# Reading mutations in a minibinder for a bacterial endonuclease

The target is an endonuclease from candidate-phyla bacteria.

Target sequence: MAYVYILKSLKNKKYYIGSTEDLERRIKEHNNGQGGIFSKINGPWELVSFKKCRSIQEARLQEKKVKSYKSGEAFKKIINGEVAEWSKAARC

Starting minibinder: SEEEEELMRQYYFTVAVAYDALKNSKSFVEAQDIAWEKVFEEFGDQMSEEDVDFAVYMGLEIAEDIIAAEQ

Structure prediction before any mutation:
């Protein structure tokens, strides 16, 4: 099982789209400053949306697809909870 | 500190290769693939693939801003 996910920087409002086999671990790493210099300087990060995939290969394909949307209408529908395959994260 | 210096080296290297990749590519996705390979080759013993993914994506965002400012 793997995930494609979307983070939003609470500092500068930029988005990151990524894929991982362990979503909870990866989010924790970003918010603990353990995801590298870019994660550290742009933190904190909010999980906005994610999609569960059957494999990491599928998650990477979905990641590339979402990245190709840029900030267009398809991307906005995902982050606004308008696409059924994508789960909207709780706002905390 | 030595750790901070290495993190800054990662930053500058990533932004530089991202900038070059954007200048020489037809799309953001193509530039991402090019920059990813260069960053992984340079830092793959220090950064996981997920960390390289993150760094390259963010470095490309920064490089796009730099290019836009040059216009």
């Amino acid at each position: 099982m793997a995930y494609v996910y979307i983070l939003k920087s609470l500092k500068n409002k930029k988005y990151y789209i990524g894929s991982t086999e362990d979503l909870e671990r990866r989010i924790k790493e970003h918010n603990n400053g353990q995801g590298g210099i870019f994660s550290k300087i742009n933190g904190p990060w909010e999980l906005v949306s994610f999609k569960k995939c059957r494999s990491i290969q599928e998650a990477r394909l979905q990641e590339k697809k979402v990245k190709s949307y840029k900030s267009g209408e398809a991307f906005k529908k995902i982050i606004n909870g308008e696409v059924a395959e994508w789960s909207k994260a709780a706002r905390c | 500190s030595e750790e901070e210096e290495e993190l800054m080296r990662q930053y500058y290297f990533t932004v530089a290769v991202a900038y070059d990749a954007l200048k020489n590519s037809k799309s953001f996705v193509e530039a991402q693939d090019i920059a990813w390979e260069k960053v992984f080759e340079e830092f793959g013993d220090q950064m996981s693939e997920e960390d390289v993914d993150f760094a390259v994506y963010m470095g490309l965002e920064i490089a796009e801003d730099i290019i836009a400012a040059e216009q």

All structures and binding effects here come from computational prediction; none is measured.

## 1. F54I, Y57P and E61L

The template, meaning the best design so far, is initially the starting binder. Its F54 nestles among target Y16, H30, F38, S39 and W45, its Y57 touches target Y16, I17 and K67, and its E61 pairs with target K14. Is this variant predicted to bind more tightly?

Result: No, far less tightly, with no reliable complex. Proline probably disrupts the binder's third helix, though losing the aromatic rings and salt bridge may also matter.

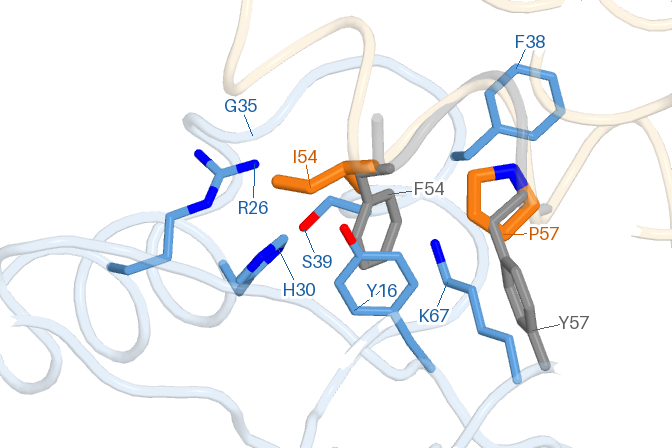
F54I and Y57P overlaid on the template's pose near target Y16, F38 and K67, with old side chains gray, new ones orange and target residues blue. Dashes in these pictures mark polar contacts in a single prediction; the description keeps to bonds found in a majority of the models.

## 2. D53W, F54L and Y57V

Binder D53 forms a salt bridge with target R60 and lies near target E63, while binder F54 and Y57 both contact target Y16. Is any binding penalty predicted?

Result: Yes, a large one, and the binder's placement is uncertain. Smaller aliphatic side chains may cover target Y16 poorly, but D53W could share the blame.

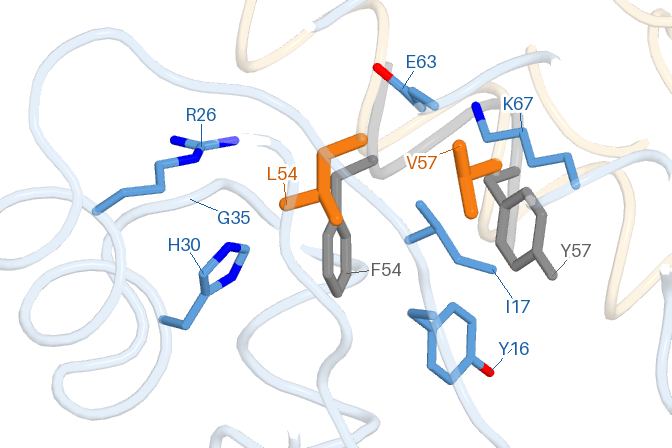
F54L and Y57V near target Y16, H30 and K67.

## 3. D51N, F54H and Y57F

Binder D51 pairs with target R26, touches target G35 and sits near the negative target E29. Binder F54 and Y57 flank target Y16. Is the predicted effect beneficial, detrimental or neutral?

Result: Beneficial, and this becomes the template. Binder N51 hydrogen-bonds to target R26 and the Q34 backbone. Binder H54 keeps the old ring's neighbors and adds a backbone hydrogen bond with target Y16, while binder F57 also reaches target Y15. Removing charge near target E29 while preserving both rings may explain the gain.

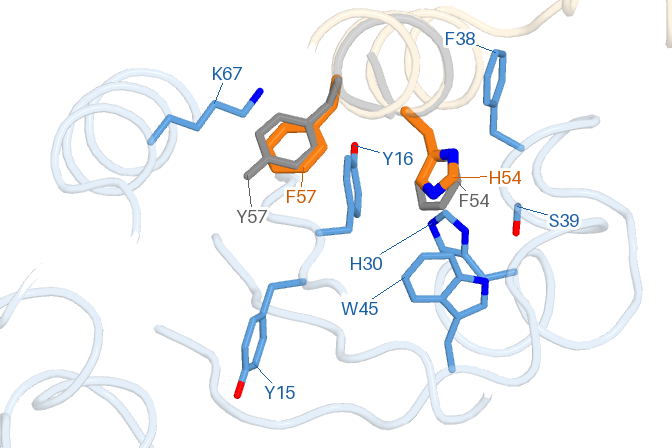
F54H and Y57F beside target Y15, Y16, H30, F38 and W45.

## 4. L7E

Binder L7, in the first helix, leans against target I37. Does the modelled variant hold the target more tightly?

Result: Seemingly yes, so L7E is carried forward. Binder E7 still touches target I37 and adds a salt bridge with target K40. Glutamate probably suits this spot because its carbon stem packs while its tip pairs with lysine.

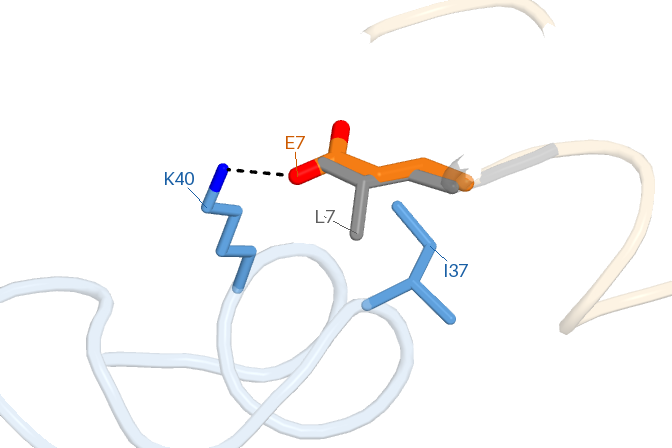
L7E beside target I37 and K40.

## 5. E3R

Binder E3 has no lasting contact with the target. Is this variant expected to bind more tightly than the template?

Result: No, about as tightly, and the template stays. Binder R3 approaches the like-charged target K40, but so near the helix end it may move freely enough to escape a penalty.

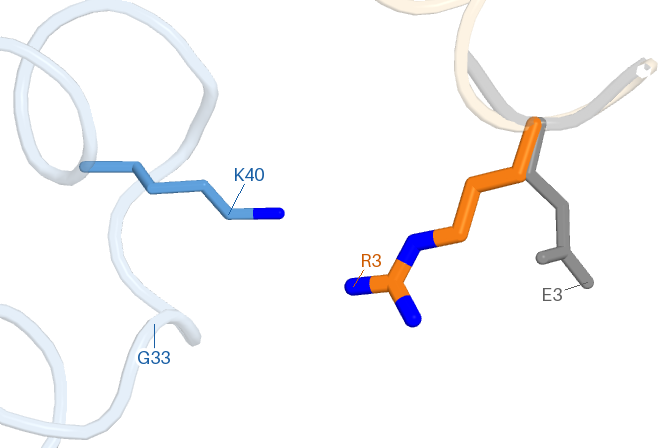
E3R near target G33 and K40.

## 6. Q32R, D33Y and D53E

In the second helix, binder Q32 hydrogen-bonds to target K67 and binder D33 has no regular partner. Binder D53 pairs with target R60. Does the prediction show a binding penalty?

Result: Yes, a severe one, with no dependable docking. Binder R32 might repel target K67, although the mutations cannot be judged separately.

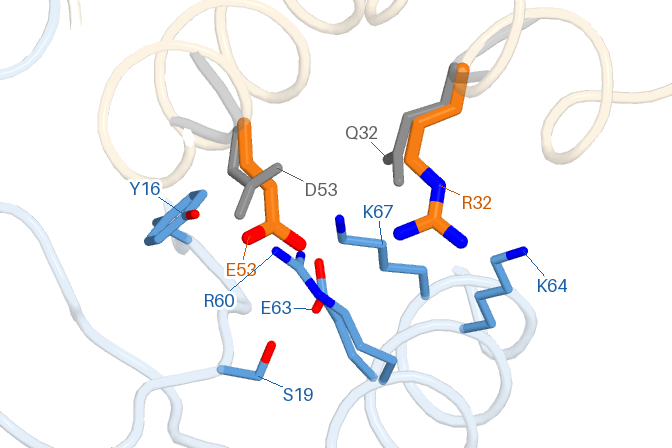
D53E and Q32R overlaid on the template's pose near target R60, E63, K64 and K67.

## 7. Q10W, F28Y and G59W

Binder Q10 grazes target I37, binder F28 rests on target K70, and binder G59 just brushes target F38. Which label fits the prediction: beneficial, detrimental or neutral?

Result: Strongly detrimental, and no convincing complex emerges. Tryptophan may be too bulky where glycine sat, but the other mutations could contribute.

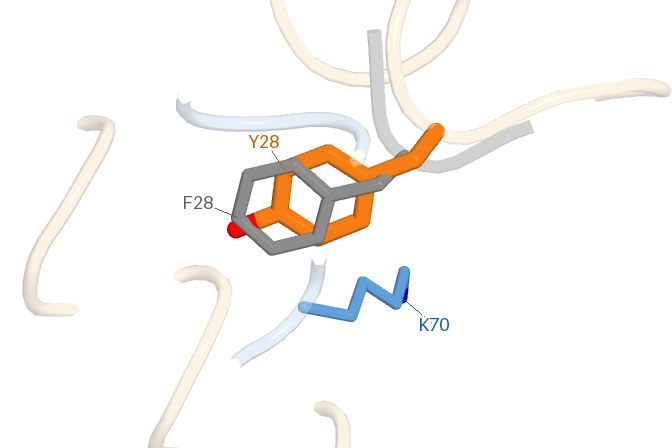
F28Y overlaid on the template's pose beside target K70.

## 8. E50D, M58W and E61S

Binder E50 hydrogen-bonds to target T20, pairs with R25, and meets R26 through packing and a backbone hydrogen bond, with target E29 nearby. Binder M58 lies against target Y16, F38 and W45, while binder E61 now only skims target K14 and Y15. Is the predicted grip tighter?

Result: Seemingly not; it loosens greatly. Binder D50 keeps target R26 but trades T20 and R25 for a salt bridge with R60. Binder W58 exchanges target Y16 for K14 and N42, and binder S61 grazes target K14. Binder D53 also nears the like-charged target E63. Aspartate may be too short, or tryptophan too large, for the original fit.

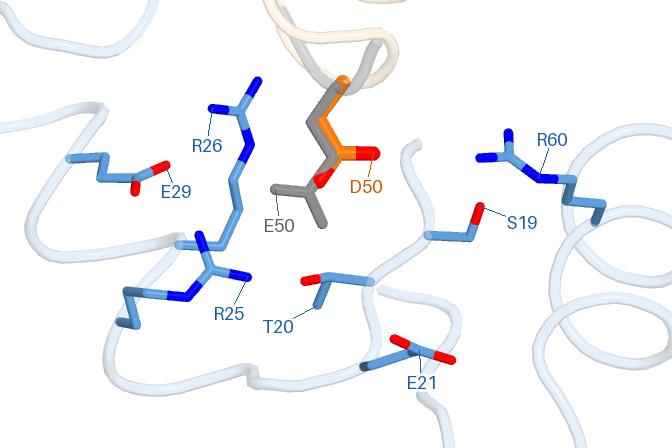
E50D among target T20, R25, R26, E29 and R60.

## 9. Y11I, D53W and E64P

Binder Y11 covers target I37, F38 and I41. Binder D53 and E64 form salt bridges with target R60 and K70, respectively. Does the variant bind more tightly in the prediction?

Result: No, much less tightly, and its position is unresolved. Another helical proline is a plausible cause, as are reduced hydrophobic cover and lost charge pairs.

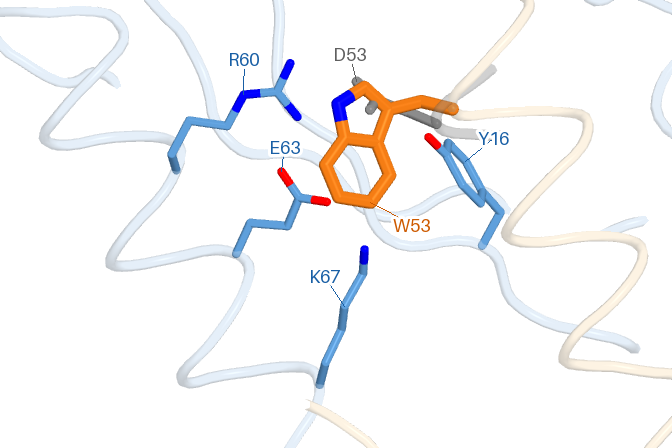
D53W overlaid on the template's pose near target Y16, R60, E63 and K67.

## 10. M58D

Binder M58 sits against the rings of target Y16, F38 and W45. Is a binding penalty expected?

Result: Yes, a penalty. Binder D58 keeps target F38 and hydrogen-bonds to N42, but loses Y16 and W45. Elsewhere, binder H54 leaves target F38, binder D65 loses its bridge to target K14, and binder D53 nears target E63. A short, charged side chain apparently suits this aromatic patch poorly.

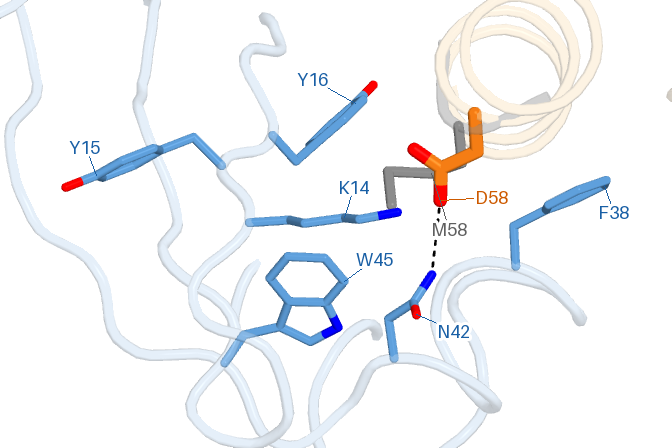
M58D near target Y16, F38, N42 and W45.

## 11. E7R, Q32L and E61R

Binder E7 touches target I37 and pairs with K40, binder Q32 hydrogen-bonds to target K67, and binder E61 brushes target K14 and Y15. Would the predicted change count as beneficial, detrimental or neutral?

Result: Highly detrimental, leaving no trustworthy binding arrangement. Both arginines would face target lysines, and leucine cannot replace glutamine's hydrogen bond, so all three are plausible causes.

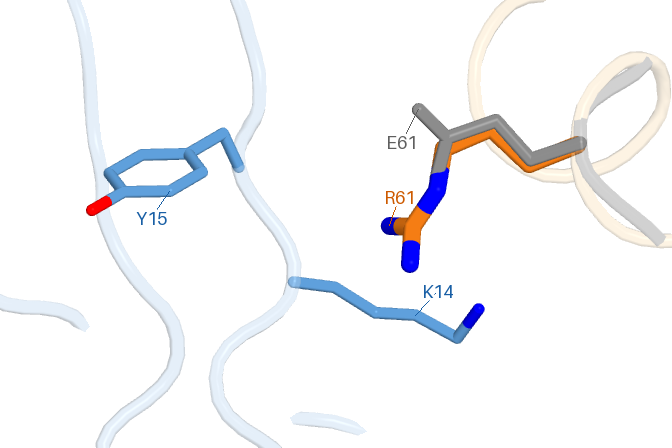
E61R overlaid on the template's pose beside target K14 and Y15.

## 12. E50R, H54Y and G59K

Binder E50 engages target T20, R25 and R26. Binder H54 is enclosed by target Y16, H30, F38, S39 and W45, and binder G59 lightly touches target F38. Does the modelled binder hold on more tightly?

Result: Seemingly not; its grip weakens sharply and no clear pose forms. Binder R50 may repel the target's arginines, while tyrosine and lysine may crowd their sites.

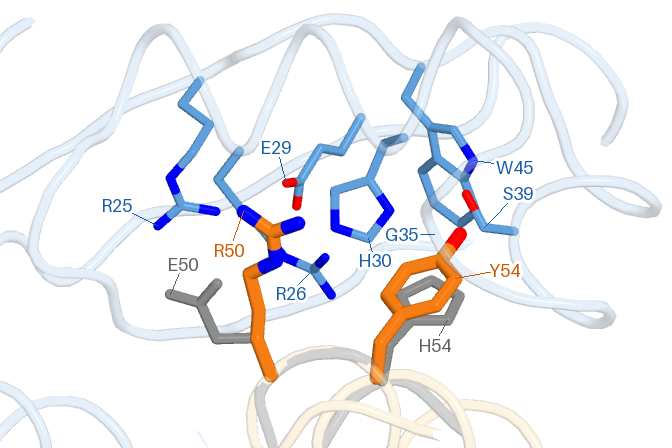
H54Y and E50R overlaid on the template's pose near target R25, R26, H30 and W45.

## 13. N51D

Binder N51 hydrogen-bonds to target R26 and the Q34 backbone, and touches target G35. With aspartate restored, is binding predicted to be tighter?

Result: No, far weaker, and binder D51 makes no consistent target contact. Aspartate cannot donate a side-chain hydrogen bond as asparagine can, and it may repel target E29. This isolated mutation suggests that D51N matters to the gain in variant 3.

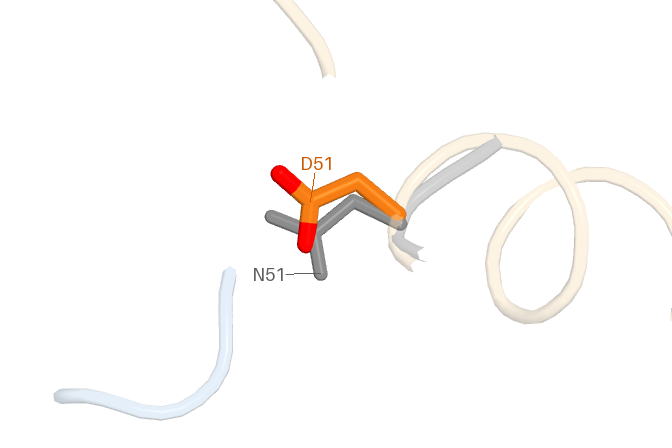
N51D, with the template overlaid on the variant's pose and no target residue near enough to draw.

## 14. V15I, Q32D and D53R

Binder V15 touches target F38, binder Q32 hydrogen-bonds to target K67, and binder D53 pairs with target R60. Is there any predicted binding penalty?

Result: None; it is a bonus, and this becomes the template. Binder I15 stays on target F38, and binder D32 forms a salt bridge with target K67. Binder F28 now also touches target K67, and binder V29 meets target S68. Closer second-helix contact may help, but no mutation earns individual credit. Binder R53 sits near the like-charged target R60 and K67, so its contacts do not explain the gain.

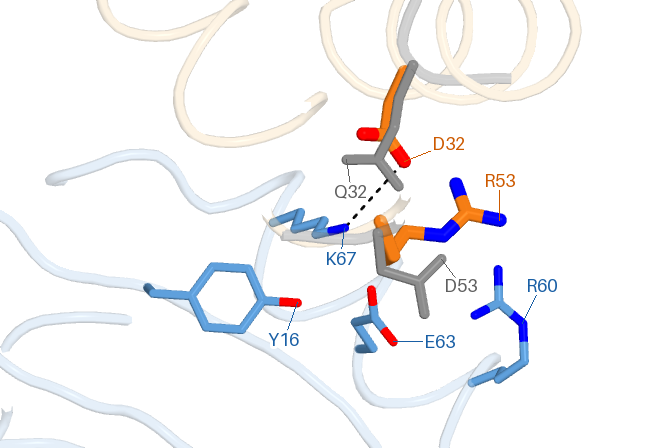
D53R and Q32D near target Y16, R60, E63 and K67.

## 15. A18G

Binder A18, in the first helix, makes no persistent target contact. Choose a predicted label: beneficial, detrimental or neutral.

Result: Roughly neutral, so the template keeps alanine. Binder G18 also lacks a target partner, which probably explains why little changes.

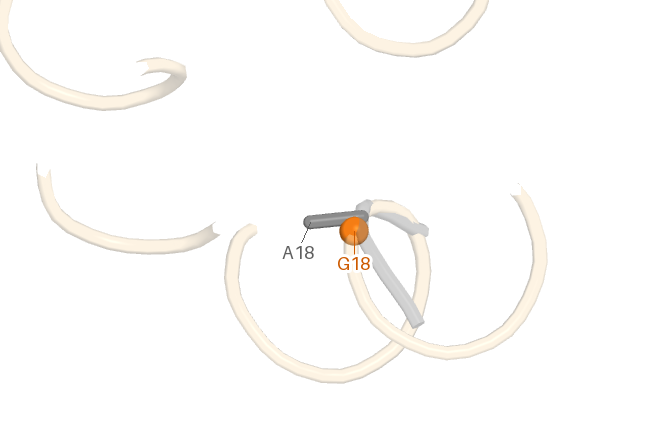
A18G, with no target residue near enough to draw.

## 16. F28I, N51D and F57Y

Binder F28 lies on target K67 and K70, binder N51 hydrogen-bonds to target R26 and Q34, and binder F57 touches target Y16, I17 and K67. Is the computed hold on the target tighter?

Result: Seemingly not; it slackens greatly. Binder I28 loses target K67, while binder Y57 keeps the same neighbors. Binder D51 pairs with target R26 but loses the Q34 hydrogen bond and sits near E29. Given variant 13, N51D is a likely contributor.

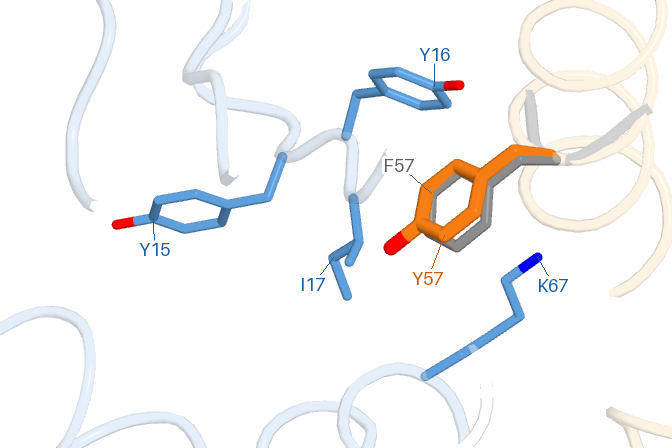
F57Y beside target Y15, Y16, I17 and K67.

## The best design

Variant 14 is best overall, with a confidently modelled interface and far better predicted binding than the start. It carries L7E, V15I, Q32D, D51N, D53R, F54H and Y57F.

Final minibinder: SEEEEEEMRQYYFTIAVAYDALKNSKSFVEADDIAWEKVFEEFGDQMSEENVRHAVFMGLEIAEDIIAAEQ

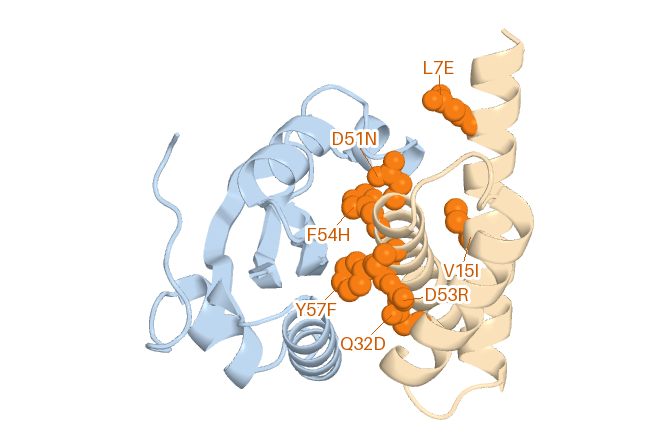
The final complex, with the target pale blue, the binder pale orange and side chains that differ from the start as orange spheres.

## What this target wants

The predictions favor close packing around target Y16, F38 and W45. Binder H54 and F57 supply rings, and M58 supplies a flexible hydrophobic chain. Binder Y11, T14, I15, A55 and I62 also cover target F38.

Around that core, they favor acidic side chains facing basic ones. Binder E7, D32, D33, E50, E64 and D65 pair with target K40, K67, K64, R25, K70 and K14, respectively, while binder F28 and V29 lie along the target's lysines. Charge matching has limits: binder position 51 does better with neutral asparagine, despite the nearby target R26, and the best design accommodates arginine at 53.

The clearest mutations to avoid are aspartate at binder positions 51 and 58. The predictions also argue against helical prolines, aliphatic replacements for the rings at 54 and 57, bulk at 59, and arginine at 7, 32, 50 or 61, though that evidence comes only from combined mutations.